# Mutating a nanobody against a YopX domain protein

The starting design was a 115-residue nanobody modelled against a YopX protein domain-containing protein from Bacteroidota.

Target sequence: MKYFKRHWDENRGDQYEIWGKSVWFFETGNNGEVLRQIEVYENGKILKYDNQNLEDEFGGLSDQNLDLSEFENYSIDKDEFENKWK

Starting nanobody: QVQLVESGGALVQPGGSLRLSCAASGFISRNSYMRWYRQAPGKEREWVAGMYIFTGSTSYEDSVKGRFTISRDDARNTVYLQMNSLKPEDTAVYYCNVSWFNEYWGQGTQVTVSS

The predicted pose of the binder on its target:
């Protein structure tokens, strides 16, 4: 398993723009398949997705493997991910 | 790798309508945001409208609400901006943007609203 934390320095481009910018956490397999996903917004909104909660009215689990070469500098420990997951 | 091509810009009279298209090449993740920006001469580029691809949820800058509509053709990987009740103040180069951590921009399409 691989774990990533990456800031996305843009607001949403939809009706939830007032949520602000976000920090994204990913748990992936070795090929970048997204297994769990957390989106943390500046207003305090937190979205969590996994195989049991694939999507909701706000979005969902990524349907594409992450490009691990783009994410290699954003690696975190499993414990940091788990603390944010719950 | 994503490339964006805008089209549909034209000269139009005040009160007229135009539909802009933004065709994307390459794969766009459903977690991406597609947006329209515009830039008038001597001004900073400003956000106009956006859509979250995953949900189709949209948002608009206040001065275009009720006049502009962003939409998407799921089958064609294309986003549209329908612009109605056009005003001289809408004159600008309109840019398509897609973003999910990485940003991609088109080259823009010129809209001119003049009598």
């Amino acid at each position: 398993m691989k774990y990533f934390k990456r800031h996305w320095d843009e607001n949403r481009g939809d009706q939830y723009e007032i949520w602000g910018k976000s920090v994204w956490f990913f748990e992936t397999g070795n090929n970048g398949e997204v297994l769990r996903q957390i989106e943390v917004y500046e207003n305090g909104k937190i979205l969590k997705y996994d195989n049991q909660n694939l999507e909701d009215e706000f979005g969902g689990l990524s349907d594409q493997n992450l490009d691990l070469s783009e994410f290699e500098n954003y690696s975190i420990d499993k414990d940091e991910f788990e603390n944010k997951w719950k | 790798q994503v490339q964006l091509v805008e089209s549909g810009g034209a000269l139009v009279q005040p009160g007229g309508s135009l539909r802009l298209s933004c065709a994307a090449s390459g794969f766009i993740s459903r977690n991406s945001y597609m947006r329209w920006y515009r830039q008038a001469p001597g001004k900073e580029r400003e956000w106009v409208a956006g859509m979250y691809i995953f949900t189709g949820s949209t948002s608009y800058e206040d001065s275009v609400k009720g006049r502009f509509t962003i939409s998407r053709d799921d089958a064609r990987n294309t986003v549209y901006l329908q612009m109605n009740s056009l005003k001289p103040e809408d004159t600008a180069v309109y840019y398509c943007n897609v973003s999910w951590f990485n940003e991609y921009w088109g080259q823009g399409t010129q809209v001119t609203v003049s009598s």

All structures and binding effects here were computed, and none is an experimental finding. Numbering is sequential along each chain.

The nanobody's CDR3 rested on an aromatic patch formed by target Trp8, Trp24, Phe26 and Phe71. CDR1 and CDR2 met the target loops around Glu10 to Gln15 and Glu55 to Gln64. Each trial placed mutations in the incumbent, the best nanobody so far.

## Trial 1: R30K+F54Y

Arg30 in CDR1 touched target Asp63, and Phe54 in CDR2 lay against target Glu55, Gly59 and Gly60. Predicted affinity improved, and the variant became the incumbent. Lys30 hydrogen-bonded to Asp63 through its backbone, while Tyr54 kept the ring contacts and bonded to the target's Leu61 backbone. Either bond may have helped.

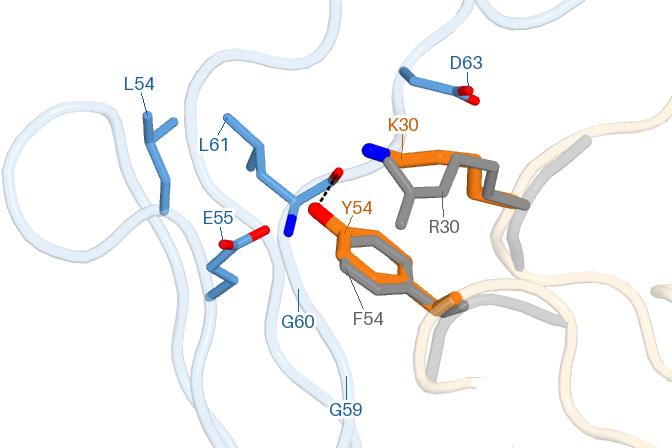
R30K+F54Y near target Glu55, Leu61 and Asp63, with old side chains gray, new ones orange and target residues blue. Each close-up shows one of several predicted models, with close polar atoms joined by dashes; the discussion ignores those that don't recur across predictions.

## Trial 2: Y33F+F101M

Tyr33 in CDR1 touched target Trp8, Gly13 and Asp14 and hydrogen-bonded to Arg12. Phe101 in CDR3 covered target Arg6 and the aromatic patch. The pair was a probable impairment and was dropped. Phe33 lost Asp14 and the hydrogen bond, and Met101 lost Trp8 and Phe71, so either could have been responsible.

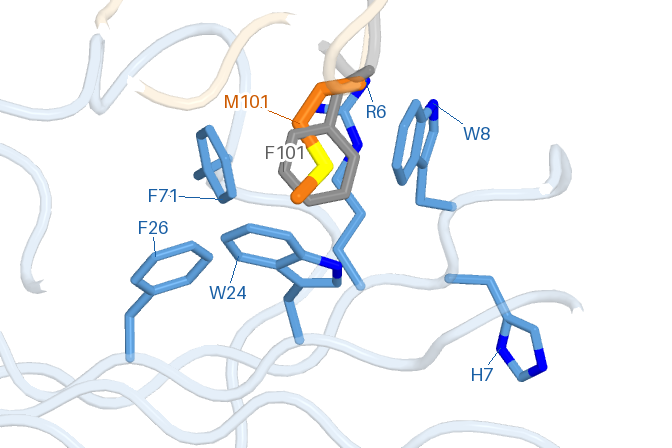
F101M beside target Trp8, Trp24, Phe26 and Phe71.

## Trial 3: N31Y+F101W

Asn31 in CDR1 touched target Trp24 and hydrogen-bonded to Ser62 and the Gly60 backbone, while Phe101 occupied the aromatic patch. The mutations produced weaker predicted binding and were discarded. Trp101 kept the patch and added target His7, but Tyr31 left Trp24 for Glu55. The bulkier pair may have disturbed the surrounding fit.

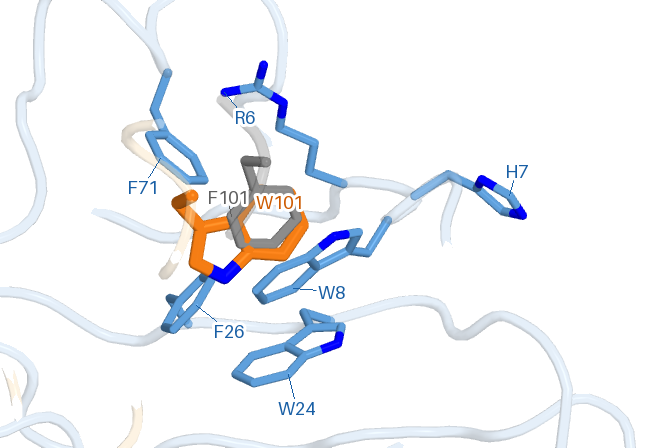
F101W beside target Arg6, His7, Trp8 and Trp24.

## Trial 4: S57R

Ser57 in CDR2 sat against target Asp14. Modelled engagement of the target waned, and serine stayed. Arg57 bonded to the target's Glu57 backbone but left Asp14, as did nanobody Tyr33. Despite nearby acids, no salt bridge formed, suggesting that the long side chain fitted poorly.

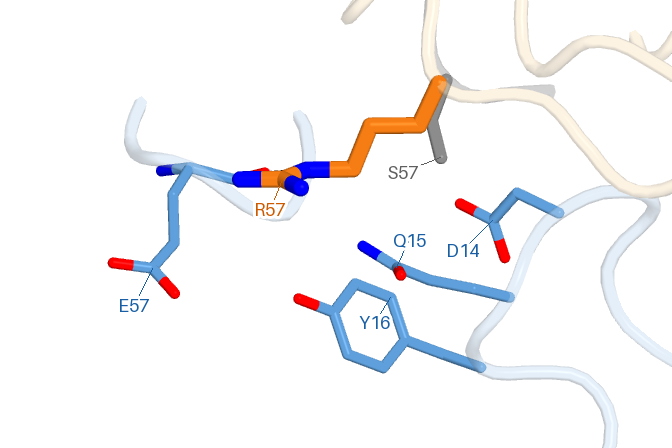
S57R near target Asp14 and Glu57.

## Trial 5: K30G+S59N

Lys30 contacted target Asp63, and Ser59 in CDR2 contacted target Asp14. Predicted affinity held about level, leaving the incumbent in place. Gly30 only grazed Asp63, whereas Asn59 kept Asp14 and added Gln15. Either the lysine side chain mattered little or the changes offset each other.

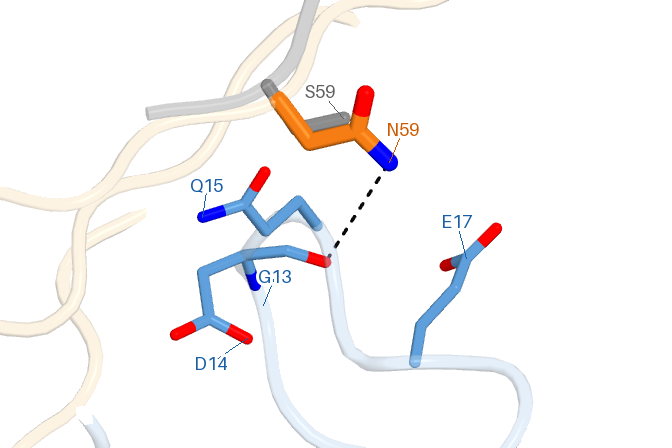
S59N near target Asp14 and Gln15.

## Trial 6: G50Q

Gly50 in CDR2 made only faint contact with target Gly13. The mutation was a probable wash and was not retained. Gln50 hydrogen-bonded to the Gly13 backbone, but nanobody Tyr33 lost its bond to target Arg12, so gains and losses may have balanced.

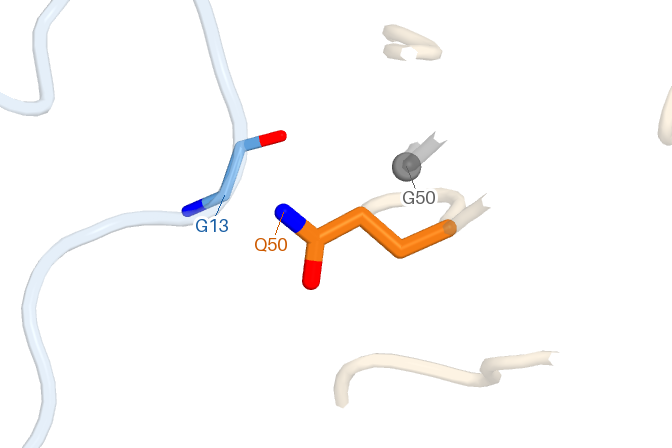
G50Q beside target Gly13.

## Trial 7: R35L+F101I

Arg35 in CDR1 formed a salt bridge with target Glu10 and bonded to the Asn11 backbone, while Phe101 spanned the aromatic patch. The pair produced far weaker predicted binding and was rejected. Leu35 could make neither polar interaction, and Ile101 kept only Trp8 and Phe71. Both losses plausibly contributed.

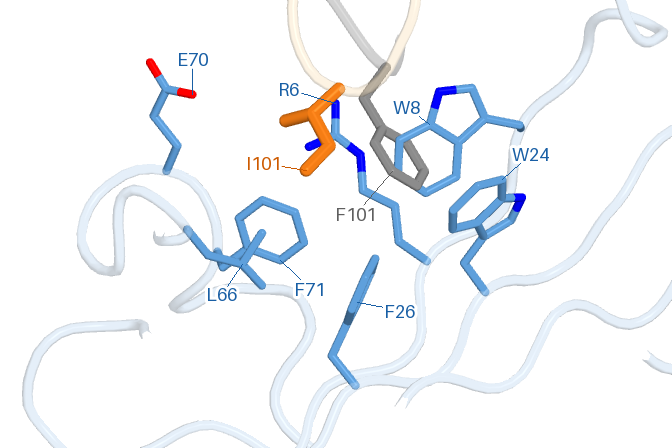
F101I among target Trp8, Trp24, Phe26 and Phe71.

## Trial 8: N31Y+T58R

Asn31 touched target Trp24, Gly60 and Ser62, whereas Thr58 in CDR2 only brushed target Gln15. Computed engagement fell sharply, and the incumbent stood. Tyr31 kept Trp24 and the Gly60 bond but lost Ser62, and Arg58 found no stable partner. Tyrosine may suit position 31 poorly, although it was never tested alone.

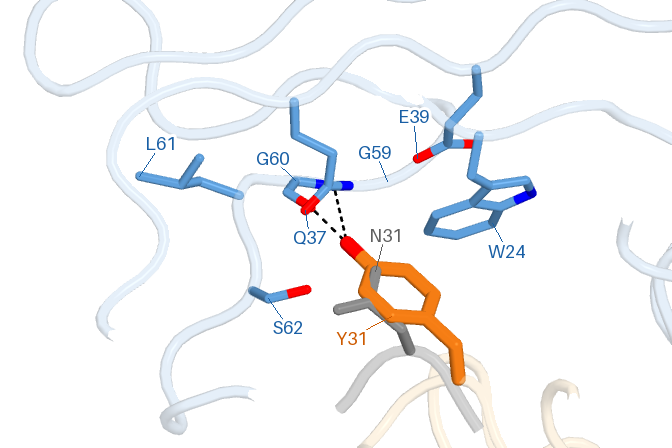
N31Y near target Trp24, Gly60 and Ser62.

## Trial 9: K30H+F101L

Lys30 lay against target Asp63, and Phe101 against Arg6 and the aromatic patch. Predicted affinity diminished greatly, so neither mutation was kept. His30 hydrogen-bonded to Asp63 and Leu101 reached the same residues as phenylalanine, leaving the drop unexplained by contacts. Lost aromatic stacking was one possibility.

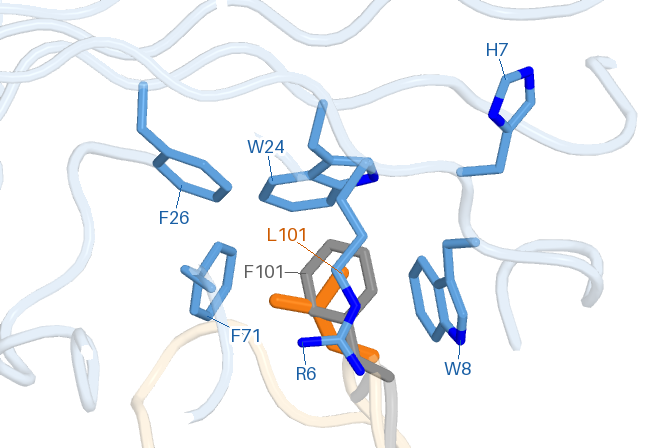
F101L beside target Arg6, Trp8, Trp24 and Phe26.

## Trial 10: W100F

Trp100 in CDR3 contacted target Trp8, Trp24, Phe26 and Leu66. The mutation was a probable improvement and entered the incumbent. Phe100 kept Trp8 and Leu66 and exchanged the others for Phe71. New hydrogen bonds joined nanobody Ser99 to target Trp8 and nanobody Tyr54 to target Glu55, suggesting that the smaller ring let the loops settle better.

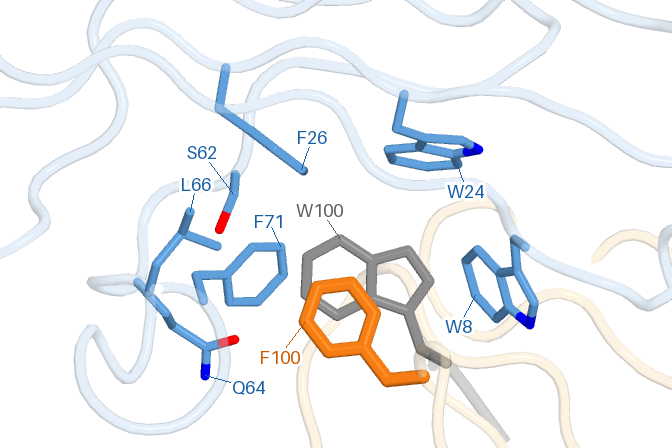
W100F among target Trp8, Leu66 and Phe71.

## Trial 11: E103Q

Glu103 in CDR3 lay against the similarly charged target Glu10. The mutation left predicted binding essentially unaltered and was not adopted. Gln103 replaced the charge conflict with a hydrogen bond, so the repulsion had apparently cost little.

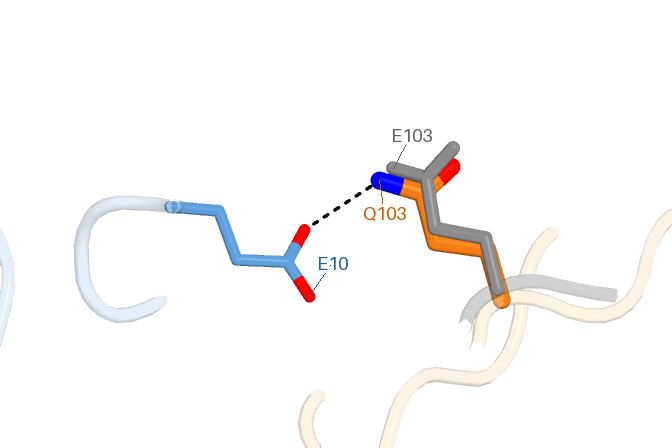
E103Q beside target Glu10.

## Trial 12: N31T+R35E

Asn31 contacted target Trp24 and the Gly60 backbone, while Arg35 bound target Glu10 and Asn11. Modelled engagement waned steeply, and the pair was discarded. The nanobody shifted, leaving Thr31 with glancing contacts and Glu35 with no lasting ones. Reversing the charge near Glu10 was a plausible cause, though not separable from N31T.

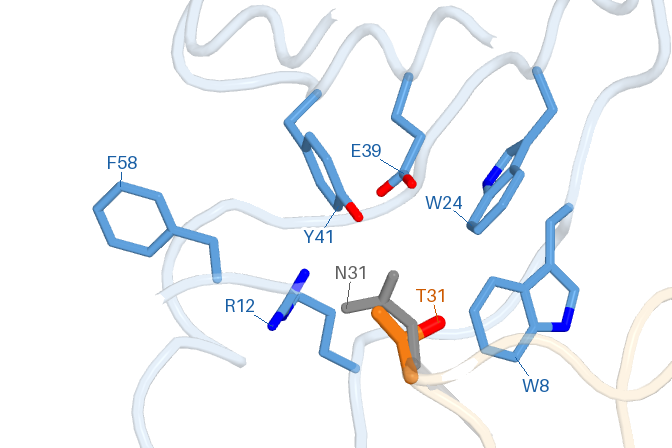
N31T near target Trp8, Arg12 and Trp24, with the old binder laid onto the new pose.

## Trial 13: S57P+F101W

Ser57 touched target Asp14, and Phe101 covered Arg6, His7 and the aromatic patch. Predicted affinity dropped far below the incumbent's, and both mutations were abandoned. Pro57 added target Gln15 and Trp101 kept its partners, but nanobody Asn31 lost target Trp24 and Tyr54 lost its Glu55 bond. Proline's rigidity or tryptophan's bulk may have strained the fit.

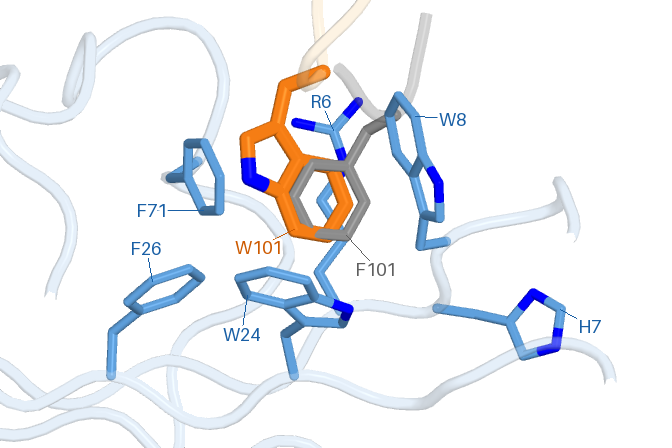
F101W among target His7, Trp8, Trp24 and Phe71.

## Trial 14: Y33T

Tyr33 now rested against target Trp8, Asn11 and Arg12. The mutation was a probable improvement and was carried forward. Thr33 touched Trp8, Arg12 and Gly13 and hydrogen-bonded to the Arg12 backbone. Nanobody Tyr52 reached Trp8 and Phe100 reached Trp24, suggesting that a small polar residue allowed a closer approach.

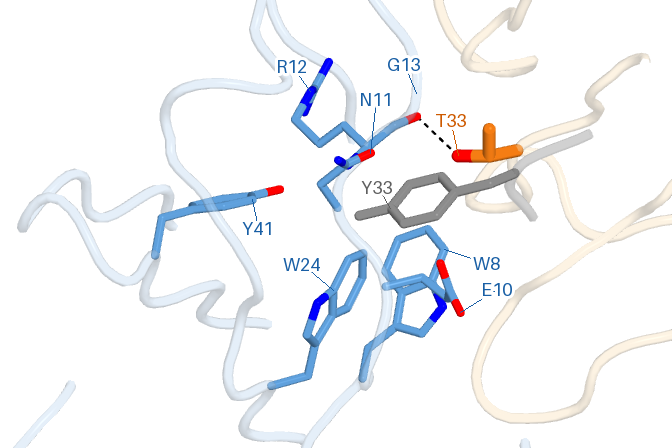
Y33T near target Trp8, Arg12 and Gly13.

## Trial 15: Y52D

Tyr52 in CDR2 contacted target Trp8, Arg12 and Asp14. The mutation produced much weaker predicted binding, so tyrosine stayed. No reliable binding position emerged for the variant. Aspartate probably failed to replace the ring's packing and may have repelled Asp14.

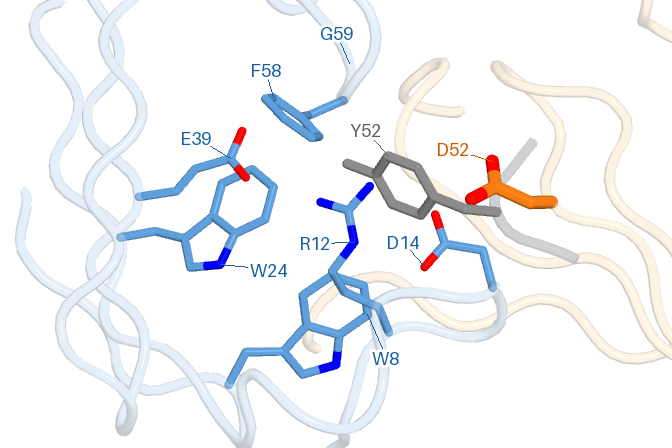
Y52D near target Trp8, Arg12 and Asp14.

## Trial 16: T55S

Thr55 in CDR2 leaned on target Phe58. Computed engagement persisted about unchanged, and the incumbent remained. Ser55 only skimmed Phe58 and its neighbours, suggesting that threonine's methyl group contributed little.

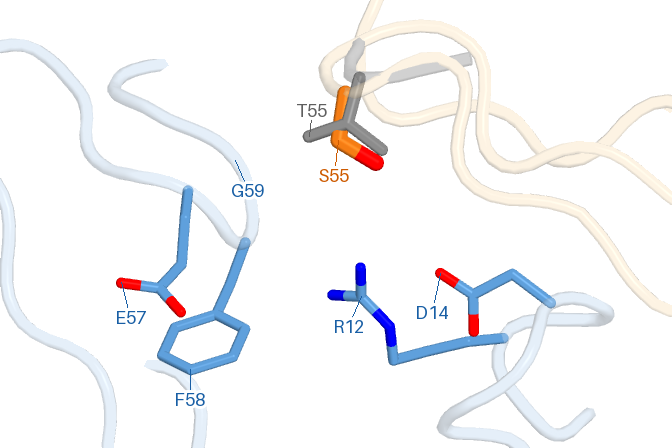
T55S near target Glu57, Phe58 and Gly59.

## The final design

The best design combined R30K+Y33T+F54Y+W100F. It was predicted to bind far better than the starting nanobody, with a confidently modelled interface.

Final nanobody: QVQLVESGGALVQPGGSLRLSCAASGFISKNSTMRWYRQAPGKEREWVAGMYIYTGSTSYEDSVKGRFTISRDDARNTVYLQMNSLKPEDTAVYYCNVSFFNEYWGQGTQVTVSS

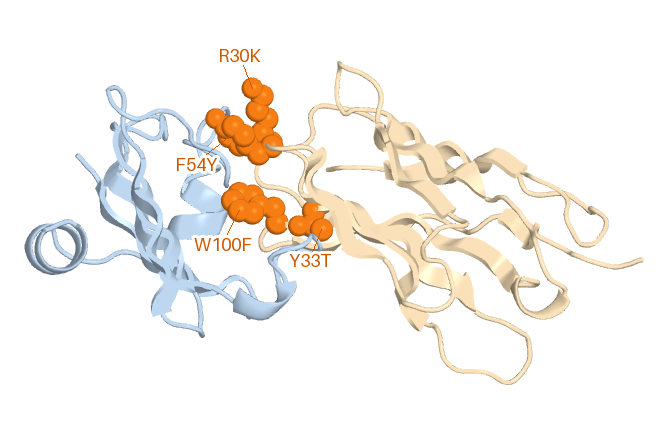
The final complex, with the target pale blue, the binder pale orange and side chains differing from the start as orange spheres.

## What the predictions favored

On the target's aromatic patch, the predictions favored phenylalanine at nanobody positions 100 and 101. Every variant replacing Phe101 fared worse, although each carried a second mutation.

Around target Trp8 and the Glu10 to Asp14 loop, they favored a small polar Thr33, an aromatic Tyr52 and a basic Arg35, which finally hydrogen-bonded to Asn11. Along the target's Glu55 to Ser62 loop, the preferred design used Asn31 and Tyr54 for packing and hydrogen bonds, though neither was tested in isolation.

The changes tried at positions 50, 55 and 103 made little predicted difference. The clearest choices to avoid were aspartate at 52 and arginine at 57, with weaker evidence, from paired mutations, against replacing Asn31 or removing the positive charge at 35.